We started from a 91-residue minibinder, modelled against a DUF1573 domain-containing protein from Bacteroides.

The target was: MTEVGMDATSVTLGSFDWHKEQKATFTLKNTGGSPLVIQDVTTSYGCTTVSYSKEPAQPGKEITLEAVYKAEHPEHFSKTVTVYCNTASSPIRLSLSGDAK

The starting design was: SNNSHLSLLDVRKIAMQMMKIIREMVKIANQELRAAEKLAKKGSKEGKAEAKQIRKEIPELTATMKQTMKDFLKTLSKKQQKVFEAAVKAQ

Computed backbone of the complex, before any changes:
């Protein structure tokens, strides 16, 4: 089991044109002594996809999650990204929010 | 990717952690399912939809997590693979 450090667990996109995709990143730094492995990442319902490297991150290295949000209509939204990884804090819950106008 | 440098102890620990993560995901998902079913019994259309989605998602998430284990196994040496597989079997 390893440890993860994150600068931010919540990203606010502000106001944006709902016709345009938005990207946000979350960075997981391996602050422990064994490889960090992301076993899966899930998102709350609809409109959000997440990509990440499946390569283990060695101690001191990072894994970047890229979330892409595409609104289907104008809305105020808040989405949860859940990360299952080999840390005591798993699952890690991340937040992505904003106003698609 | 190449994880041949990992100690056999680290490989065993990773295997045990991966199995634990699957068990914890199933536990959390079942708790959410029971809550959604309770709302559905009270007439919530949102509760009914959520329960249906969770029932579908549990086997899909389990399969994805097991595939991640298979992919990690492929990055190991033969000696490491035996340790990984033995640890998974012991879980």
């Amino acid at each position: 089991m390893t440890e993860v450090g994150m600068d931010a667990t919540s990203v606010t996109l502000g106001s944006f044109d709902w016709h345009k995709e938005q990207k946000a990143t979350f960075t997981l730094k391996n602050t422990g002594g064994s490889p960090l492995v992301i076993q899966d990442v899930t998102t709350s319902y609809g409109c959000t996809t997440v990509s990440y490297s499946k390569e283990p991150a060695q101690p001191g290295k990072e894994i970047t999650l890229e979330a892409v949000y595409k609104a289907e209509h104008p809305e105020h939204f808040s989405k949860t990204v859940t990360v299952y990884c080999n840390t005591a804090s798993s699952p890690i819950r991340l937040s992505l929010s904003g106003d698609a106008k | 990717s190449n994880n041949s440098h990992l100690s056999l102890l680290d490989v065993r620990k990773i295997a045990m952690q991966m199995m634990k993560i699957i068990r914890e995901m199933v536990k959390i998902a079942n708790q959410e399912l029971r809550a959604a079913e309770k709302l559905a019994k009270k007439g919530s259309k949102e509760g009914k939809a959520e329960a249906k989605q969770i029932r579908k998602e549990i086997p899909e998430l389990t399969a994805t997590m097991k595939q991640t284990m298979k992919d990690f196994l492929k990055t190991l040496s033969k000696k490491q693979q035996k340790v990984f597989e033995a640890a998974v079997k012991a879980q």

The binder laid two helices across the target's strands and neighbouring loops. Its M18 and I21, on helix 1, and M65 and T68, on helix 2, gathered around target Q39, while its I21, M25 and M65 met target Y84. We read each mutation's effect from a model's assessment of the interface, so structures and outcomes alike were computed, not measured. Each step was compared with the reference, meaning the best design up to that point.

## Step 1: H5D

In the binder's N-terminal loop, H5 made a hydrogen bond to target Q58. According to the prediction, H5D made the binder worse at holding the target. The variant could not be placed reliably, but the shorter, acidic aspartate may have been a poorer partner for Q58.

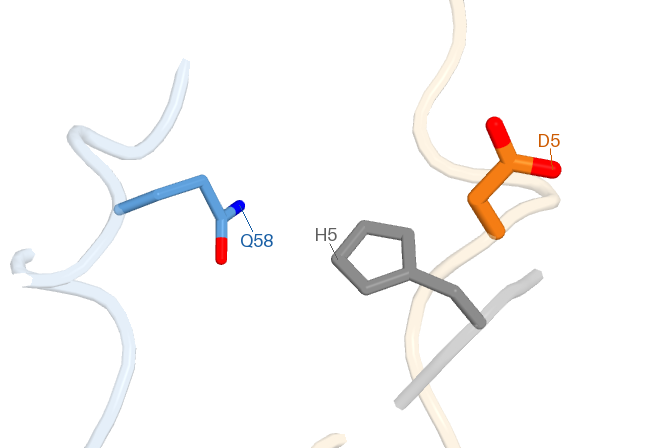
H5D beside target Q58, with the old side chain in gray, the new one in orange and the target in blue. The close-ups each come from a single predicted structure, whose polar contacts are dashed; a bond that most other predictions lack is treated as absent in the text.

## Step 2: M18H+I28M

Both mutations fell on helix 1, where M18 rested against target V37 and Q39, with a backbone hydrogen bond to the latter, and I28 grazed target P91. The variant's predicted affinity probably sank below the reference's. Its binding geometry was uncertain, and we could not divide the blame between the mutations.

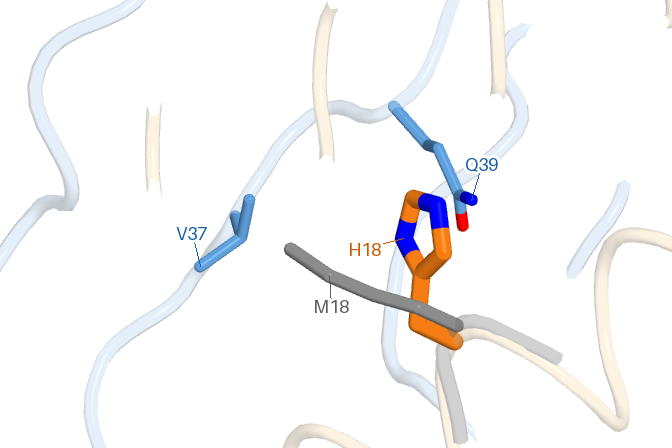
M18H overlaid on the earlier design's pose, with target V37 and Q39.

## Step 3: M18V

Here the methionine against target V37 and Q39 changed alone. After M18V, the binder showed a loss in computed affinity. No dependable arrangement emerged, though a short, branched valine plausibly lacked methionine's reach.

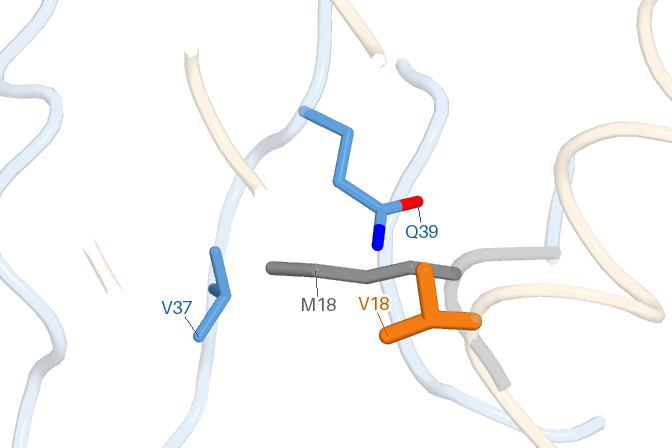
M18V with target V37 and Q39.

## Step 4: R12K

R12, on helix 1, had no lasting contact with the target. With R12K applied, predicted binding stayed about flat, and we kept the reference. The lysine's placement was unclear, but keeping a positive charge away from the interface presumably changed little.

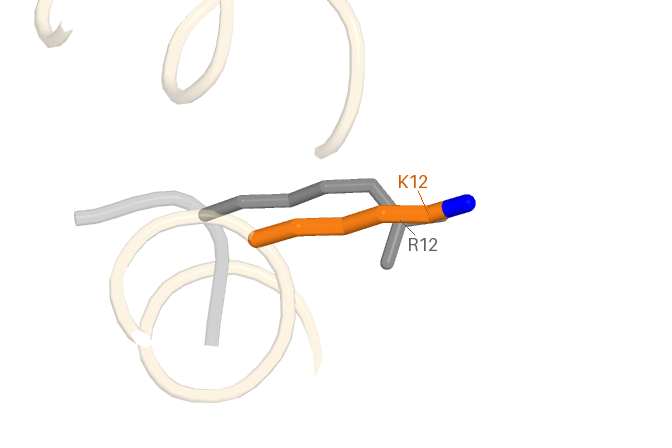
R12K, with no target residue near enough to draw.

## Step 5: I28Y

Back on helix 1, I28 only brushed target P91. According to the prediction, I28Y left the binder about as good at holding the target, and it was not kept. The tyrosine settled against P91, as aromatic rings often do with proline, but binder L6 lost touch with target P35. Perhaps the two effects cancelled.

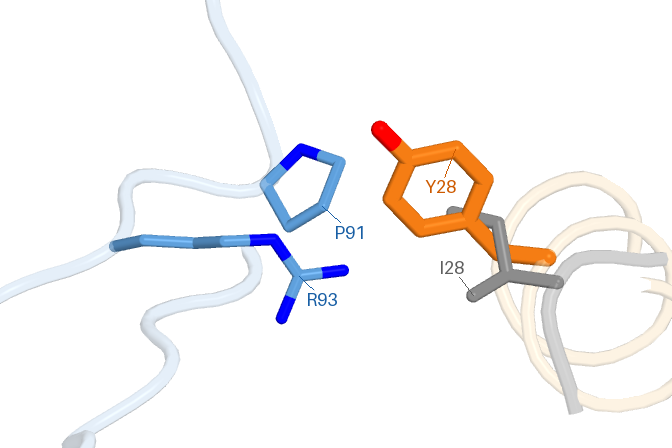
I28Y with target P91 and R93.

## Step 6: L6Y

In the reference, the binder's loop residue L6 still leaned on target P35. The L6Y variant's modelled affinity probably fell below the reference's. Without a trustworthy structure, we could only suspect that the larger ring fitted poorly there.

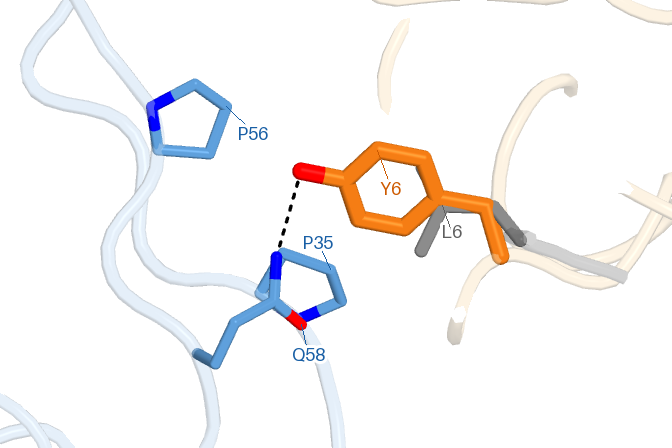
L6Y with target P35, P56 and Q58.

## Step 7: T68Y+D71S

On helix 2, T68 sat against target Q39 and hydrogen-bonded to its backbone, while D71 had no regular target partner. After T68Y+D71S, the binder was predicted to lose affinity. The new contacts were unresolved. Losing threonine's hydrogen bond was a plausible cause, although this pair could not establish that.

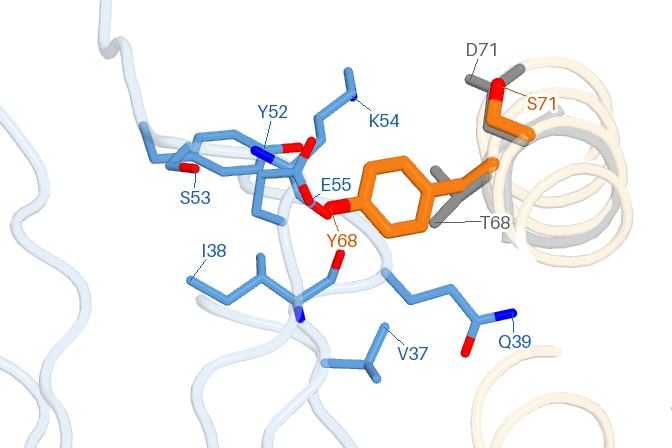
T68Y+D71S overlaid on the earlier design's pose, with target residues including Q39 and K54.

## Step 8: K13L+T64E

K13, on helix 1, made no steady contact, whereas T64, on helix 2, touched target D40. With K13L+T64E applied, predicted binding went up sharply, and this became the reference.

The contacts did not really explain why. L13 still had no consistent partner, and E64 put a negative charge beside the negative D40. Elsewhere, binder L61 gained contact with target D40 and Y84, and binder M65 gained a backbone hydrogen bond to target Q39, while the binder's H5 and L6 let go of target Q58 and P35. Helix 2 may have seated better, but neither mutation could be credited alone.

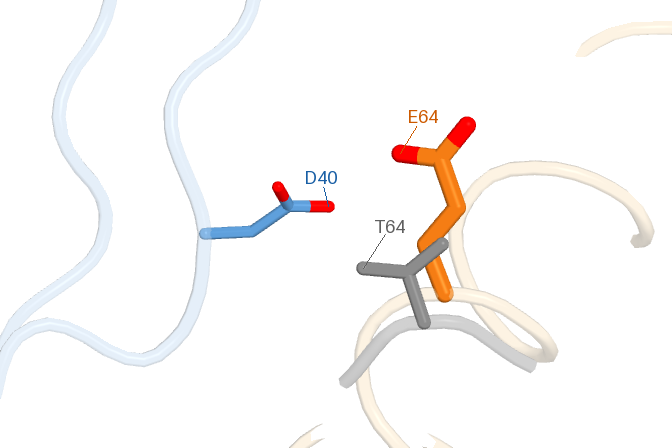
T64E beside target D40.

## Step 9: T68Y

In the new reference, binder T68 touched target Q39 and K54, hydrogen-bonding to K54 and to the Q39 backbone. According to the prediction, T68Y alone made the binder far worse at holding the target. The model found no convincing fit. Tyrosine carries its hydroxyl much farther out than threonine, so it likely crowded the site and missed those bonds, which would also fit step 7.

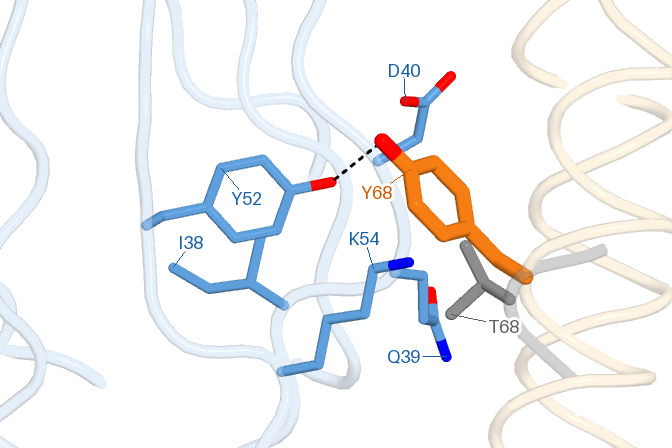
T68Y with target I38, Q39, D40, Y52 and K54.

## Step 10: L61K+T68H

Staying on helix 2, L61 lay against target D40 and Y84, and T68 held target Q39 and K54. The L61K+T68H variant's computed affinity probably dropped far below the reference's. Its contacts remained uncertain. A charge replacing leucine's hydrophobic surface, another ring at position 68, or both could have been responsible.

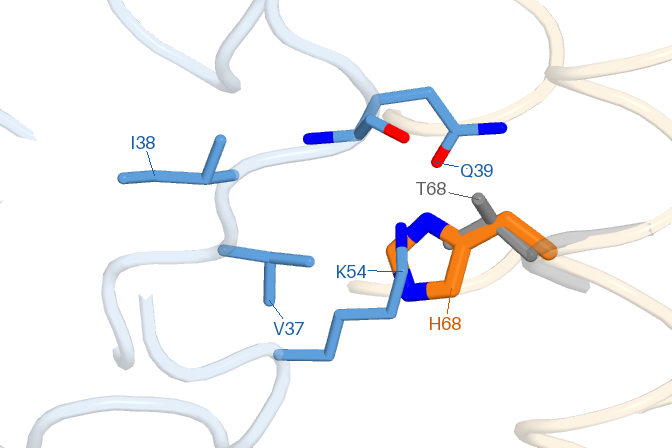
T68H with target V37, I38, Q39 and K54.

## Step 11: M65R

M65, on helix 2, nestled among target Q39, D40 and Y84, with a backbone hydrogen bond to Q39. After M65R, the binder showed a large loss in predicted affinity. We had no reliable geometry, but this site seemed unable to accommodate a long, charged side chain, even with the acidic D40 nearby.

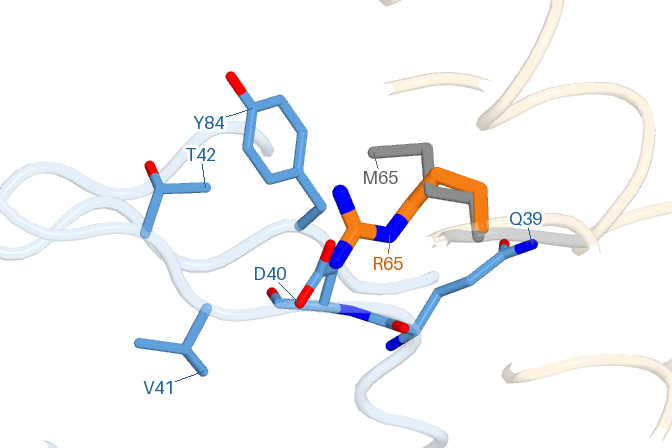
M65R overlaid on the earlier design's pose, with target residues including Q39, D40 and Y84.

## Step 12: M65F

The same methionine, among target Q39, D40 and Y84, next became phenylalanine. With M65F applied, modelled binding went down steeply. Again the binder's position was unsettled. Hydrophobicity was apparently not enough, and both replacements suggested a need for methionine's slim, flexible, uncharged chain.

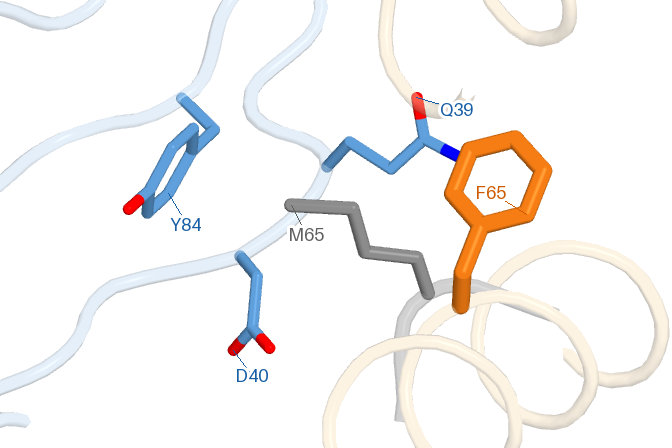
M65F overlaid on the earlier design's pose, with target Q39, D40 and Y84.

## Step 13: A29K

A29, on helix 1, had no persistent contact with the target. According to the prediction, A29K made the binder far better at holding the target, so it joined K13L+T64E in the reference. The lysine only skimmed target Y84. Its reach or charge may have helped, but so light a contact hardly explained the gain.

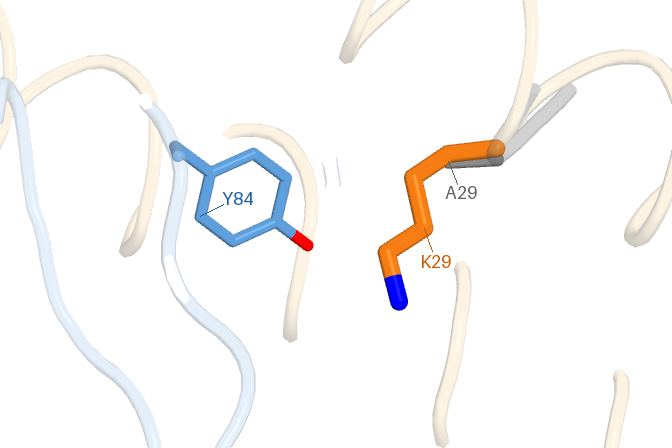
A29K near target Y84.

## Step 14: I14V

By now I14, on helix 1, touched target P35, V37 and P56. The I14V variant's predicted affinity probably sank below the reference's. Valine kept the same partners but, being one carbon smaller, presumably filled this hydrophobic patch less well.

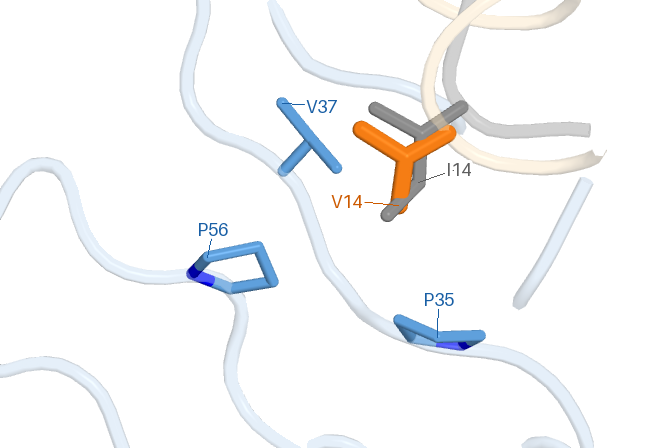
I14V with target P35, V37 and P56.

## Step 15: M18S

In this reference, binder M18 rested on target Q39. After M18S, the binder showed a loss in computed affinity. Serine did hydrogen-bond to Q39, but that apparently could not replace methionine's long, nonpolar surface, a reading consistent with the valine and histidine variants too.

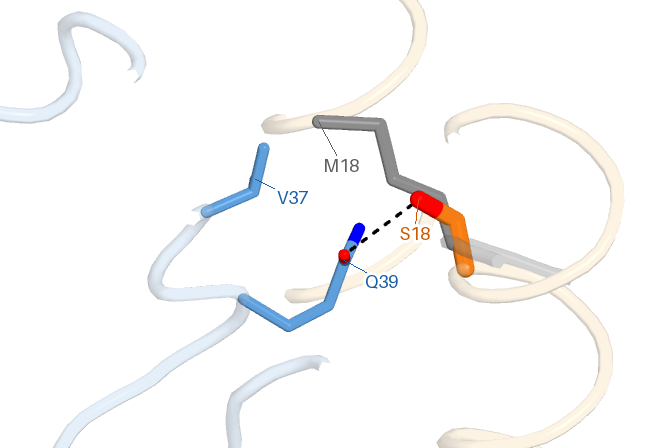
M18S with target V37 and Q39.

## Step 16: I21N

I21, on helix 1, pressed against target Q39, C85 and N86. With I21N applied, predicted binding went up, and the mutation was kept. Asparagine hydrogen-bonded to target Q39, S90 and the backbone of C85, and lay against Y84. Its amide likely satisfied polar groups that isoleucine could only cover.

The binder also shifted. Its D10 gained a hydrogen bond to target S34, and its L13 and E24 reached target M1 and P91, respectively. Meanwhile its D10 and I14 left target P35, and its S1 lost a hydrogen bond to target E55.

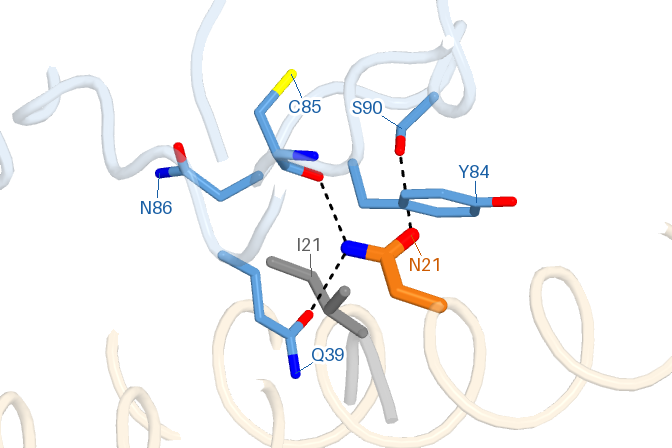
I21N with target Q39, Y84, C85, N86 and S90.

## What the target asked for

The best design overall carried K13L+I21N+A29K+T64E. It ranked far above the start in the predictions, with a confidently modelled interface.

Its sequence was: SNNSHLSLLDVRLIAMQMMKNIREMVKIKNQELRAAEKLAKKGSKEGKAEAKQIRKEIPELTAEMKQTMKDFLKTLSKKQQKVFEAAVKAQ

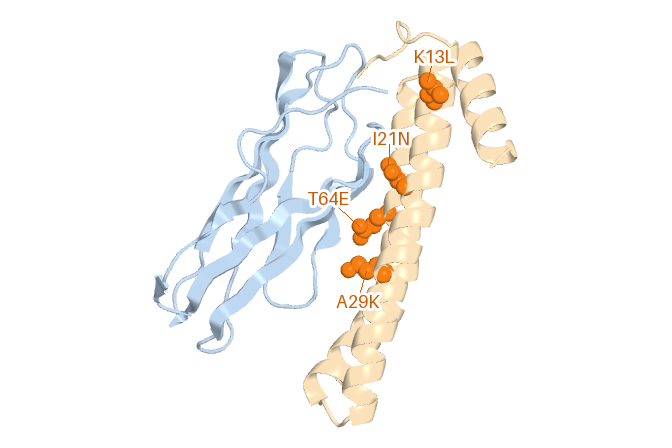
The whole final complex, with the target in pale blue, the binder in pale orange and side chains that differ from the start as orange spheres.

So what did the predictions favor? At the centre, around target Q39 and Y84, they favored flexible methionines at binder positions 18 and 65, together with compact polar residues that could bond to the target's backbone: asparagine at 21 and threonine at 68. Farther out, they preferred isoleucine to valine at 14, at least before the binder shifted, and lysine at 29, which ended up hydrogen-bonded to the backbone of target T43. Binder L13 and E64 were supported only as a pair.

The changes to avoid, by the same predictions, were a shorter side chain at 18, arginine or phenylalanine at 65, a bulky ring at 68 and, in the starting design, H5D or L6Y. Overall, the modelled target favored close, adaptable nonpolar packing across its strands, with hydrogen-bonding side chains wherever its backbone was within reach.